# A minibinder on the surface of Legionella chloroperoxidase

The surface of Legionella chloroperoxidase covered by this minibinder was built from short helical stretches and the loops beside them. It mixed nonpolar side chains with hydroxyl, amide and charged groups.

Target sequence: MRTISSHETSLLTTSFGNVSLSQANVASPITLLFLHGHCTNKTFFHKQMDAPIFTAYRRIALDLPGYGESPPPFNSQHSYNFPGFAEIVAEVVEQLSINQLIIVGWSLGGHVALELIPRLEQLLGLIITGTPPIEVSSLGLTEGFKVLAPEILQCFGKKDLTLKEAQLLAQVSGYDYSQEKQFLVDAILHTDNDVRLIYPQSITEKIGLNQKKIVATWEKPIAVIAGGQDIAINYHYVKGLEFRNLWQQKIHFIANAGHAVILEQPDAFNDLVSQFIADLDIFNN

Starting binder: PISKEELLDRLVKYVKENYIYNPIDHKIQMYFYISMKLDEHLENYGVDYDKSEVFDYVASKVR

The two are predicted to dock like this:
């Protein structure tokens, strides 16, 4: 068991809920913010938070309200949707006095990052992985995502999960190592029951910005990094989207990874993130 | 050529008659089915209707 960590974990109070976060190198003027996917938590970014290639940056991984070590928000119906998560994250960014921000969003975290674009002037660039930019709606969901096996799909939007159902759901996000698979199953079961109900409903209720329009109009670069074996995301749909500023004008596919690229091929993922940051020309003044 | 209203009625009828409901969790699977059938229809009939508008109508009329 590891007994020493270079990260500092704290709980930050916001207007809409309390947020647990881990951070390192707080004095760096450039911040990498990692936003996790549905039914996961900030510890899924340990391969990024601990990566030597990122030690020069302030690194923050946070638990969205209702996930991991963050308690449910003060009003679950208000906060369990893309704008609700985004307003909390924006408040965290302001409270921490972050002036130069790059966000790495995984799945749900990528959708939240897209919602943050109009809210944060300090955002210099965005990396999304496992996130299809959609017009938030039932139709958008069917366009951006692949149809999954019925027994797995039936677990989405279900408030109370049995252990077996959590194991089925883990296959979507799943890193298929036995110990790491239990880590994911535990994260699913630890997730607030209400977010599993309210967040999926919010999509069918069209609560959120038109992410297709956002990526088509935002002038700062967006990197799309994809697992070549991802069973959840319709990357044919993503290839058809108009991006104002798609980094290197392509989707970067990592052939031997699925939906959890950050864990399945962390070195390849981290190398692309490092290249993206270098291309932002932050240091060329 | 058929009217937009007649086309919409045909699509609603088709979905109601051909989609087999799963009584535990039926809405998401139904949405994927509708979306797929609209893609087939647009290709087959060469119709220039707004897919989002047609989807919303059909989804509102089926259970």
């Amino acid at each position: 068991m590891r007994t020493i960590s270079s990260h500092e974990t704290s709980l930050l109070t916001t207007s809409f809920g309390n947020v647990s976060l881990s951070q390192a190198n707080v004095a760096s003027p450039i911040t990498l913010l990692f936003l996790h996917g549905h039914c996961t938590n900030k510890t899924f970014f340990h391969k990024q938070m601990d990566a030597p290639i990122f030690t020069a940056y302030r690194r923050i991984a946070l638990d969205l309200p209702g996930y991991g070590e963050s308690p449910p928000p003060f009003n679950s119906q208000h906060s369990y949707n893309f704008p609700g998560f985004a307003e909390i994250v924006a408040e965290v960014v302001e409270q921490l006095s972050i002036n130069q921000l790059i966000i790495v969003g995984w799945s749900l975290g990528g959708h939240v990052a897209l919602e943050l674009i109009p809210r944060l002037e300090q955002l210099l660039g965005l990396i999304i992985t496992g996130t299809p930019p959609i017009e938030v709606s039932s139709l958008g969901l069917t366009e951006g995502f692949k149809v999954l096996a019925p027994e797995i799909l039936q677990c989405f939007g279900k408030k109370d999960l049995t252990l077996k159902e959590a194991q089925l759901l883990a296959q979507v996000s799943g890193y298929d190592y036995s110990q790491e698979k239990q880590f994911l199953v535990d994260a699913i079961l630890h997730t607030d029951n209400d977010v599993r109900l309210i967040y999926p409903q919010s999509i069918t209720e069209k609560i959120g910005l038109n992410q297709k329009k956002i990526v088509a109009t935002w002038e700062k670069p967006i990197a799309v990094i994809a697992g070549g074996q991802d069973i959840a995301i319709n990357y044919h749909y993503v290839k058809g989207l108009e991006f104002r500023n798609l980094w290197q004008q392509k989707i970067h596919f990592i052939a031997n990874a699925g939906h959890a690229v950050i864990l399945e091929q962390p070195d390849a993922f981290n190398d692309l993130v490092s290249q993206f940051i270098a291309d932002l020309d932050i240091f060329n003044n | 050529p058929i009217s937009k209203e007649e086309l919409l009625d045909r699509l609603v009828k088709y979905v109601k008659e051909n989609y087999i409901y799963n009584p535990i969790d039926h809405k998401i699977q139904m949405y994927f089915y509708i979306s797929m059938k609209l893609d087939e229809h647009l290709e087959n009939y060469g119709v220039d209707y707004d897919k989002s508008e047609v989807f919303d109508y059909v989804a509102s009329k089926v259970r």

Every structure and outcome described here was computed, and none was measured in an experiment. The binder had 63 residues, so all three-digit residue numbers belong to the target.

At the start, the binder's second helix set Ile28 against Leu153, Gln29 against Pro150 and Leu153, and Tyr31 against Ser138. Phe32 lay among Leu141, Thr142, Phe145, Lys146 and Val147, while Ser35 hydrogen-bonded to Thr142. From the third helix, Lys51 met Leu139 and paired with Glu143, Phe55 covered Ser138 and Leu139, and Asp56 formed a salt bridge with Lys206. Each variant was made from the best design so far, called the working design, and compared with it.

## Variant 1: I20D, D25G and S35E

The binding prediction for I20D, D25G and S35E was a gain. Loop position 20 made no lasting target contact before or after. Asp25 had grazed Gln154, whereas Gly25 grazed Leu153, and Glu35 preserved the serine's hydrogen bond to Thr142. Elsewhere, Ile24 settled against Gly157, Pro200 and Gln201, and Lys51 lost its salt bridge. Removing the side chain at 25 may have let that end of the helix approach the target, although no mutation was tested alone. All three were carried forward.

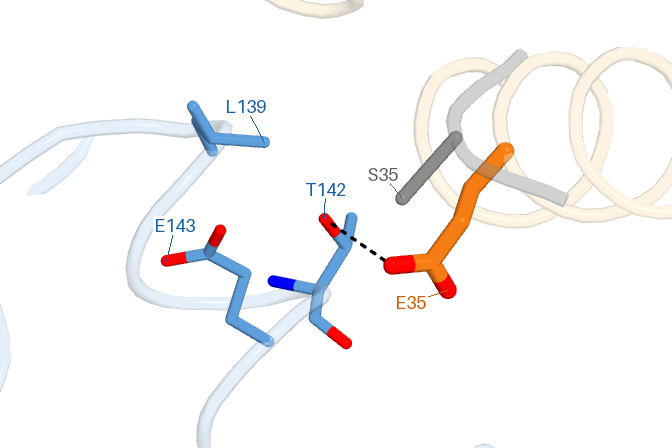
S35E beside target Leu139, Thr142 and Glu143, with the old side chain gray, the new one orange and target residues blue. In every panel, a dashed line is a polar contact in that particular model; some don't hold up in repeat predictions, and the text doesn't count them.

## Variant 2: I24T, E35Y and D56Q

I24T, E35Y and D56Q rendered the binder far less sticky toward the target in the prediction. The variant could not be placed reliably, leaving its contacts unknown. Threonine offered less nonpolar surface where Ile24 had met Gly157, Pro200 and Gln201, and tyrosine brought a bulky ring to the position bonded to Thr142. Either could have mattered, while Asp56 had only brushed Lys206 at this stage.

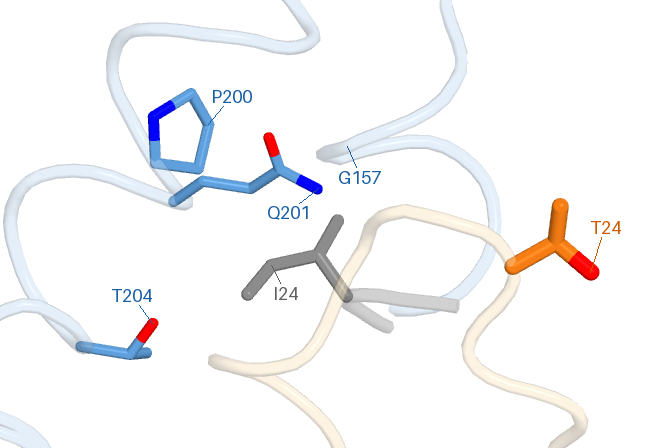
I24T, overlaid on the earlier design's pose, with target Gly157, Pro200, Gln201 and Thr204.

## Variant 3: G25F

Against the working design, G25F was predicted to bind much more weakly. Gly25 had made only glancing contact with Leu153, and with phenylalanine no dependable bound arrangement emerged. This single change suggested that there was too little room for an aromatic ring, even beside a nonpolar target residue.

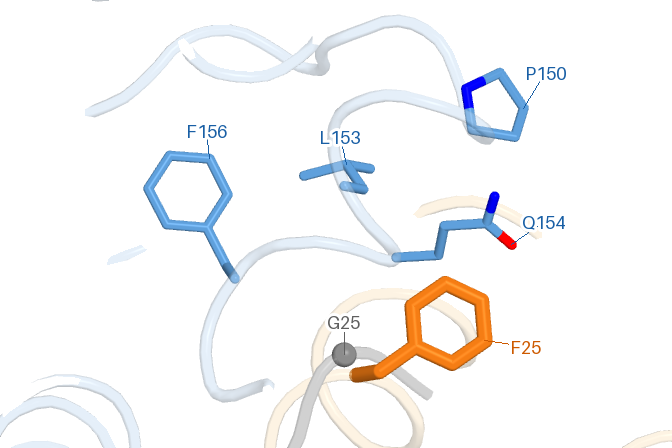
G25F with target Pro150, Leu153, Gln154 and Phe156.

## Variant 4: Q29W, Y31S and F32Y

Carrying Q29W, Y31S and F32Y, the binder was severely impaired in predicted binding. Its position on the target became uncertain. The mutations had enlarged the residue against Leu153, removed the ring against Ser138, and added a hydroxyl to the ring beside the target's Phe145 to Val147 loop. With three packing sites altered together, the loss could not be assigned to one.

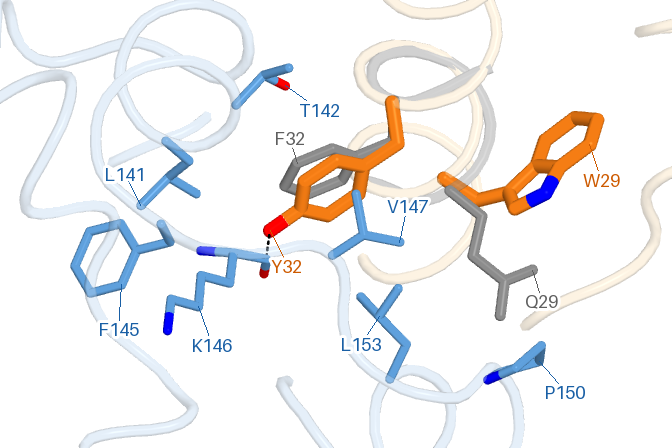
F32Y and Q29W with target Thr142, Phe145, Lys146, Val147, Pro150 and Leu153.

## Variant 5: P23D

The computed result for P23D was a large gain in binding. Neither proline nor aspartate at this binder loop position held a steady target contact, and Ile28 lost its packing against Phe156, so the contacts did not explain the gain. Aspartate just ahead of a helix can cap its exposed backbone amides, and it may have steadied the start of the second helix. P23D joined the working design.

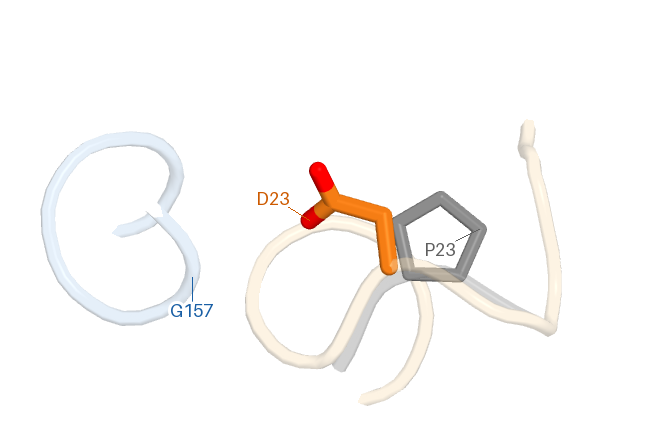
P23D with target Gly157.

## Variant 6: H26S, E35S, S52N and F55Y

As modelled, H26S, E35S, S52N and F55Y made the binder stickier toward the target. Tyr55 retained the ring's packing against Ser138, Leu139 and Thr142 and added a hydrogen bond to Thr142. Ser35 still touched that threonine but gave up the glutamate's hydrogen bond. Asn52 rested more fully on Leu139 than serine had, Ser26 lost the histidine's contact with Gln154, and both Ile24 and Ile28 gained contact with Phe156. Tyrosine seemed well matched to a patch of leucine and hydroxyl groups, but the credit belonged to the set, and all four mutations were kept.

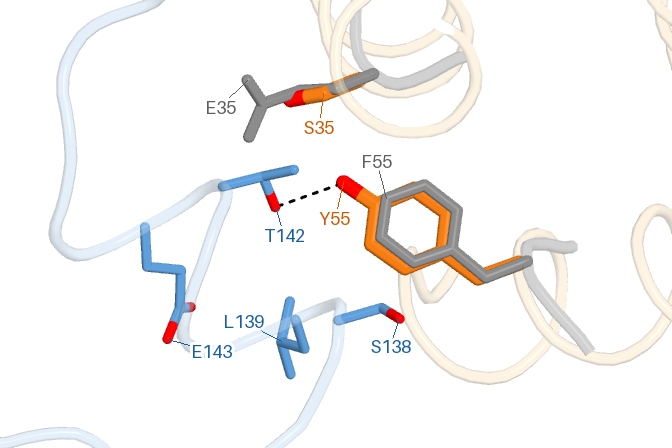
F55Y and E35S with target Ser138, Leu139, Thr142 and Glu143.

## Variant 7: G25L, N52Y and Y55L

Compared with the new working design, G25L, N52Y and Y55L gave far weaker predicted binding. No trustworthy complex was obtained. Leu55 could not supply the tyrosine's hydrogen bond to Thr142, and Tyr52 added bulk where asparagine had met Leu139. Leu25 may also have crowded Leu153 and Phe156, in keeping with the result for G25F.

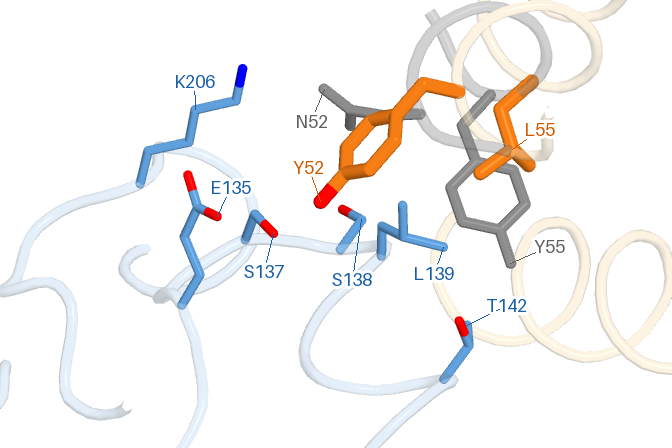
Y55L and N52Y with target Ser138, Leu139, Thr142 and Lys206.

## Variant 8: F32Y, S35L, Y55V and D56E

With F32Y, S35L, Y55V and D56E, the binder was expected to be greatly impaired in binding. Several contacts nevertheless looked favorable: Tyr32 hydrogen-bonded to the backbone of Phe145 and Lys146, Leu35 reached Leu139, and Glu56 maintained the salt bridge with Lys206. However, Val55 only skimmed Leu139, Ile24 exchanged Phe156 for Gly157, and binder Lys27 lost a hydrogen bond to Gln201. The new bonds apparently did not make up for these losses, perhaps because a hydroxyl must give up water to form them.

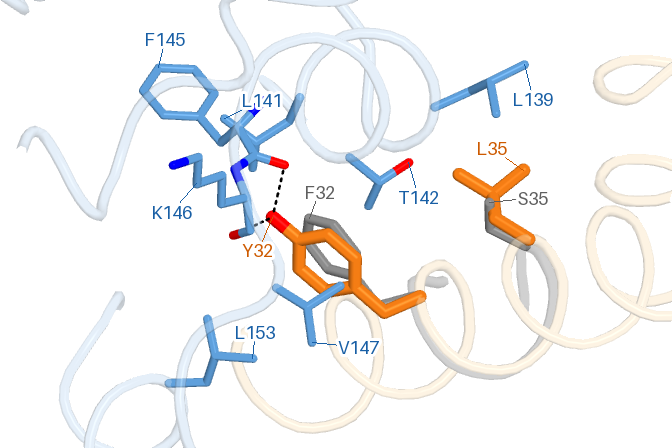
F32Y and S35L with target Leu139, Thr142, Phe145, Lys146, Val147 and Leu153.

## Variant 9: K27T, S35V and N52W

The prediction for K27T, S35V and N52W was a heavy loss of binding. Lys27 had hydrogen-bonded to Gln201 and Thr204, a reach that threonine probably could not match. Threonine and valine also favor helices less than lysine does, and tryptophan may have been too large beside Leu139. Without a reliable placement, these explanations remained tentative.

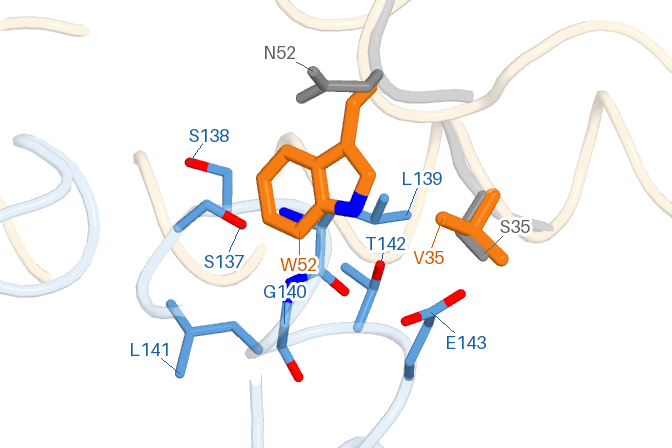
N52W and S35V, overlaid on the earlier design's pose, with target Ser138, Leu139, Thr142 and Glu143.

## Variant 10: F32I

F32I alone left the modelled binder much less sticky toward the target. Phe32 had fitted against Thr142, Phe145, Lys146 and Val147, whereas the isoleucine variant found no well-defined position. Since both side chains are nonpolar, the site appeared to require the reach and flat face of the ring as well as its hydrophobicity.

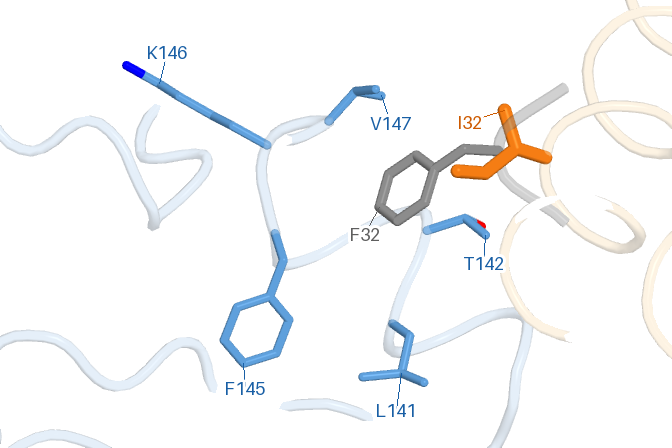
F32I with target Leu141, Thr142, Phe145, Lys146 and Val147.

## Variant 11: K27D, Y31M and S35V

Relative to the working design, computed binding with K27D, Y31M and S35V was far weaker. The short, acidic Asp27 kept none of the lysine's contacts with Gln201 and Thr204. Met31 spread from Ser138 onto Leu139 and Thr142, and Val35 stayed against Thr142. Meanwhile, Tyr55 lost its Leu139 packing and its Thr142 hydrogen bond, and Ile24 left Phe156. Methionine may have gained its contacts at the expense of Tyr55.

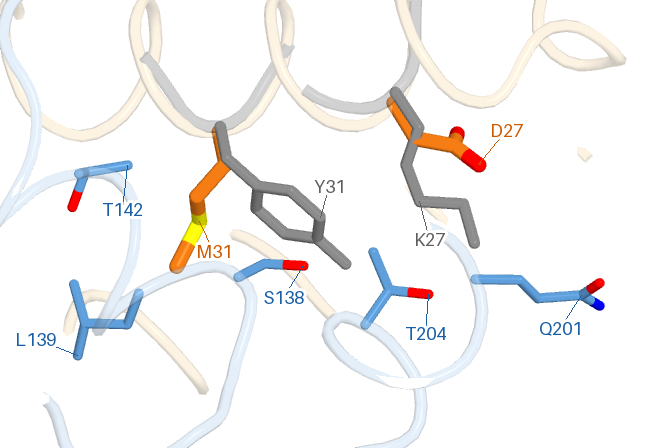
Y31M and K27D with target Ser138, Leu139, Thr142, Gln201 and Thr204.

## Variant 12: G25V, Q29D and Y55N

Bearing G25V, Q29D and Y55N, the binder was sharply impaired in predicted affinity. Val25 met Leu153, Gln154 and Gly157, but Ile28 came away from Leu153 and both Ile24 and Ile28 lost Phe156, as though valine propped the helix off the surface. Asp29 kept Leu153 but lost Pro150. Asn55 made a hydrogen bond to Ser138 in place of the tyrosine's broad packing and its bond to Thr142.

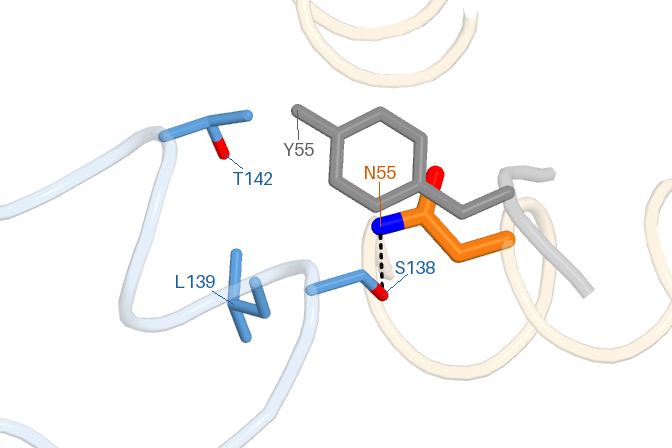
Y55N with target Ser138, Leu139 and Thr142.

## Variant 13: K27Q, N52F and D56Q

For K27Q, N52F and D56Q, the computed verdict on binding was a large loss. The complex was too uncertain for new contacts to be read. The glutamines removed the charges of Lys27, which had bonded to Gln201 and Thr204, and Asp56, which had paired with Lys206. Phe52 put a ring where asparagine had met Leu139. Any of these could have contributed.

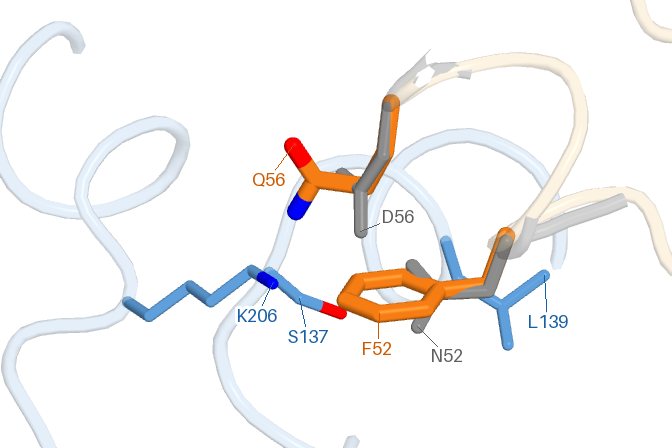
N52F and D56Q, overlaid on the earlier design's pose, with target Ser137, Leu139 and Lys206.

## Variant 14: F32Y, N52S and D56N

F32Y, N52S and D56N were predicted to make the binder far less sticky. Tyr32 bonded to the backbone of Leu141 and touched Leu153 but no longer lay against Phe145 or Lys146, suggesting that the hydroxyl had redirected the ring. Ser52 scarcely reached Leu139, and neutral Asn56 lost the pairing with Lys206. In addition, Ile24 shifted from Phe156 to Gly157, and Ile28 lost Leu153.

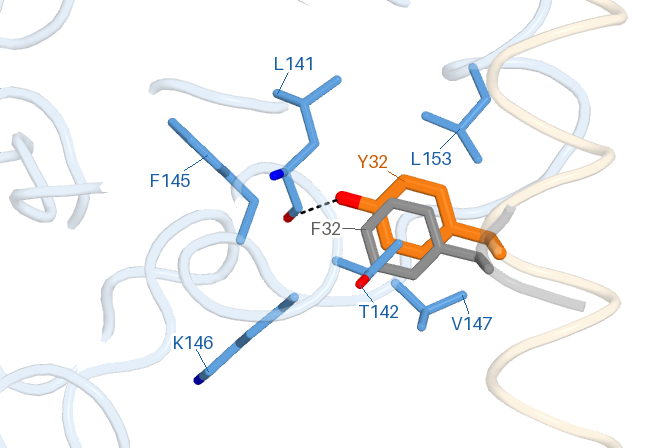
F32Y with target Leu141, Thr142, Phe145, Lys146, Val147 and Leu153.

## Variant 15: L11F, I24A, Q29L and Y49E

Set against the working design, the L11F, I24A, Q29L and Y49E variant was much weaker in modelled binding. It had no convincing bound position. Alanine removed most of the side chain that had met Phe156, Pro200 and Gln201, and leucine replaced the glutamine lying on Pro150 and Leu153. Leu11 in the first helix and Tyr49 in a loop had made no lasting target contact, though changing them could have disturbed the binder's fold.

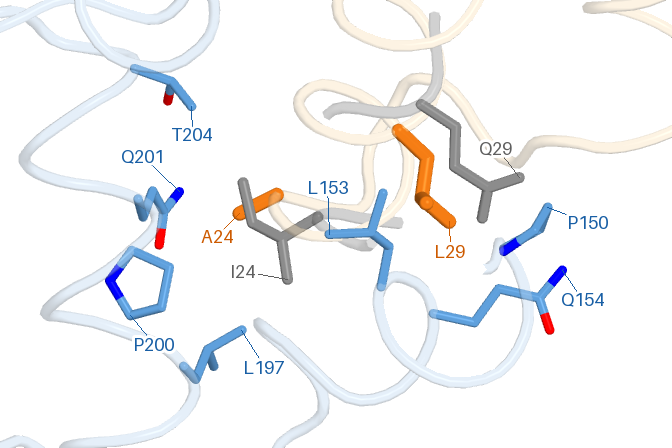
I24A and Q29L with target Pro150, Leu153, Pro200 and Gln201.

## Variant 16: I34L

Carrying I34L, the binder was essentially unchanged in predicted binding. Although position 34 lay in the second helix, neither residue engaged the target steadily, which probably made this conservative exchange easy to tolerate. The working design retained isoleucine.

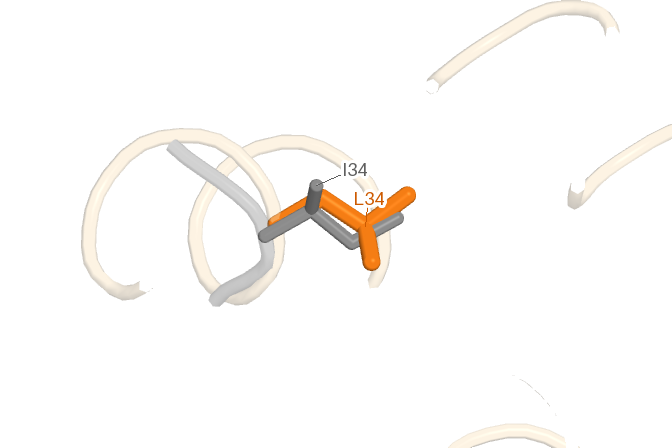
I34L, with no target residue near enough to be drawn.

## Variant 17: Q29L, F32R, S35Q and Y55Q

The binding prediction for Q29L, F32R, S35Q and Y55Q was a steep loss. Arg32 hydrogen-bonded to the backbone of Thr142, Phe145 and Lys146, and Gln35 bonded to Thr142. Yet the ring's packing against Phe145 and Lys146 was gone, Gln55 only brushed Ser138 and Leu139, Leu29 lost Pro150, and Lys27 lost its bond to Gln201. Flexible polar side chains seemed a poor exchange for the two fitted rings.

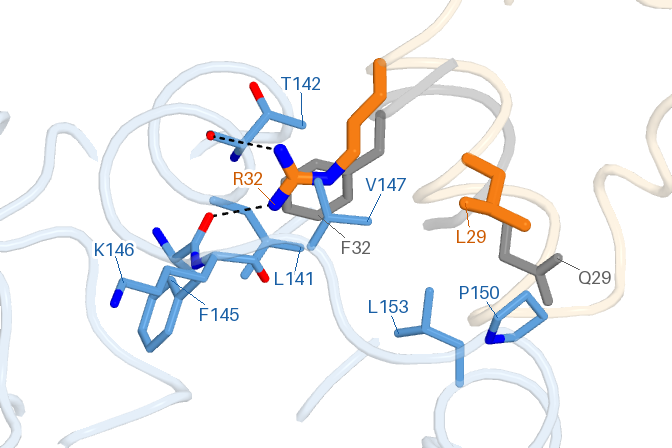
F32R and Q29L with target Thr142, Phe145, Lys146, Val147, Pro150 and Leu153.

## The resulting design and the target's preferences

The best design was variant 6, which differed from the start by I20D, P23D, D25G, H26S, S52N and F55Y, with position 35 back at serine. Its predicted binding was far better than that of the starting binder, and its interface was modelled with confidence.

Final binder: PISKEELLDRLVKYVKENYDYNDIGSKIQMYFYISMKLDEHLENYGVDYDKNEVYDYVASKVR

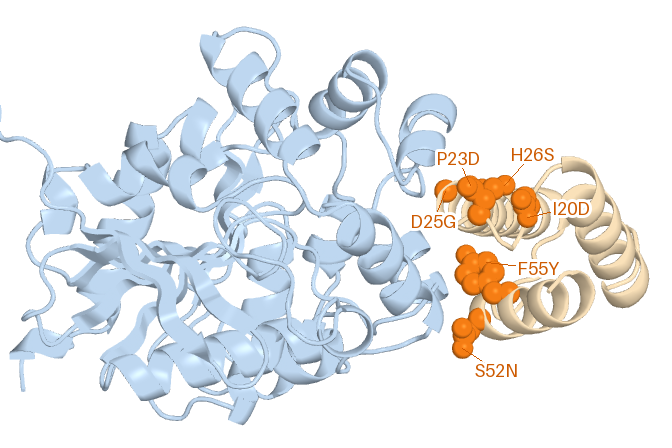
The whole final complex, with the target pale blue, the binder pale orange and side chains that differ from the start as orange spheres.

The predictions favored two aromatic anchors on the binder: phenylalanine at 32, against Thr142 and the adjoining target loop, and tyrosine at 55, covering Ser138 and Leu139 while bonding to Thr142. Nonpolar Ile24 and Ile28 extended the interface over Leu153, Phe156 and Pro200, with further packing from Gln29, Tyr31 and Lys51. The favored polar groups were a long lysine at 27 for Gln201 and Thr204, a compact serine at 35 and asparagine at 52, and an acid at 56 for Lys206. Aspartate at 23 helped without a steady target contact, and glycine was preferred at 25.

The clearest things to avoid, each tested alone, were a bulky ring at 25 and a branched aliphatic residue at 32. Combined mutations argued less directly against large aromatics at 52, polar groups at 32, loss of the ring at 55, shortening Ile24, and removing the charges at 27 and 56. Throughout, the predictions favored added hydrogen bonds only where the aromatic packing was preserved.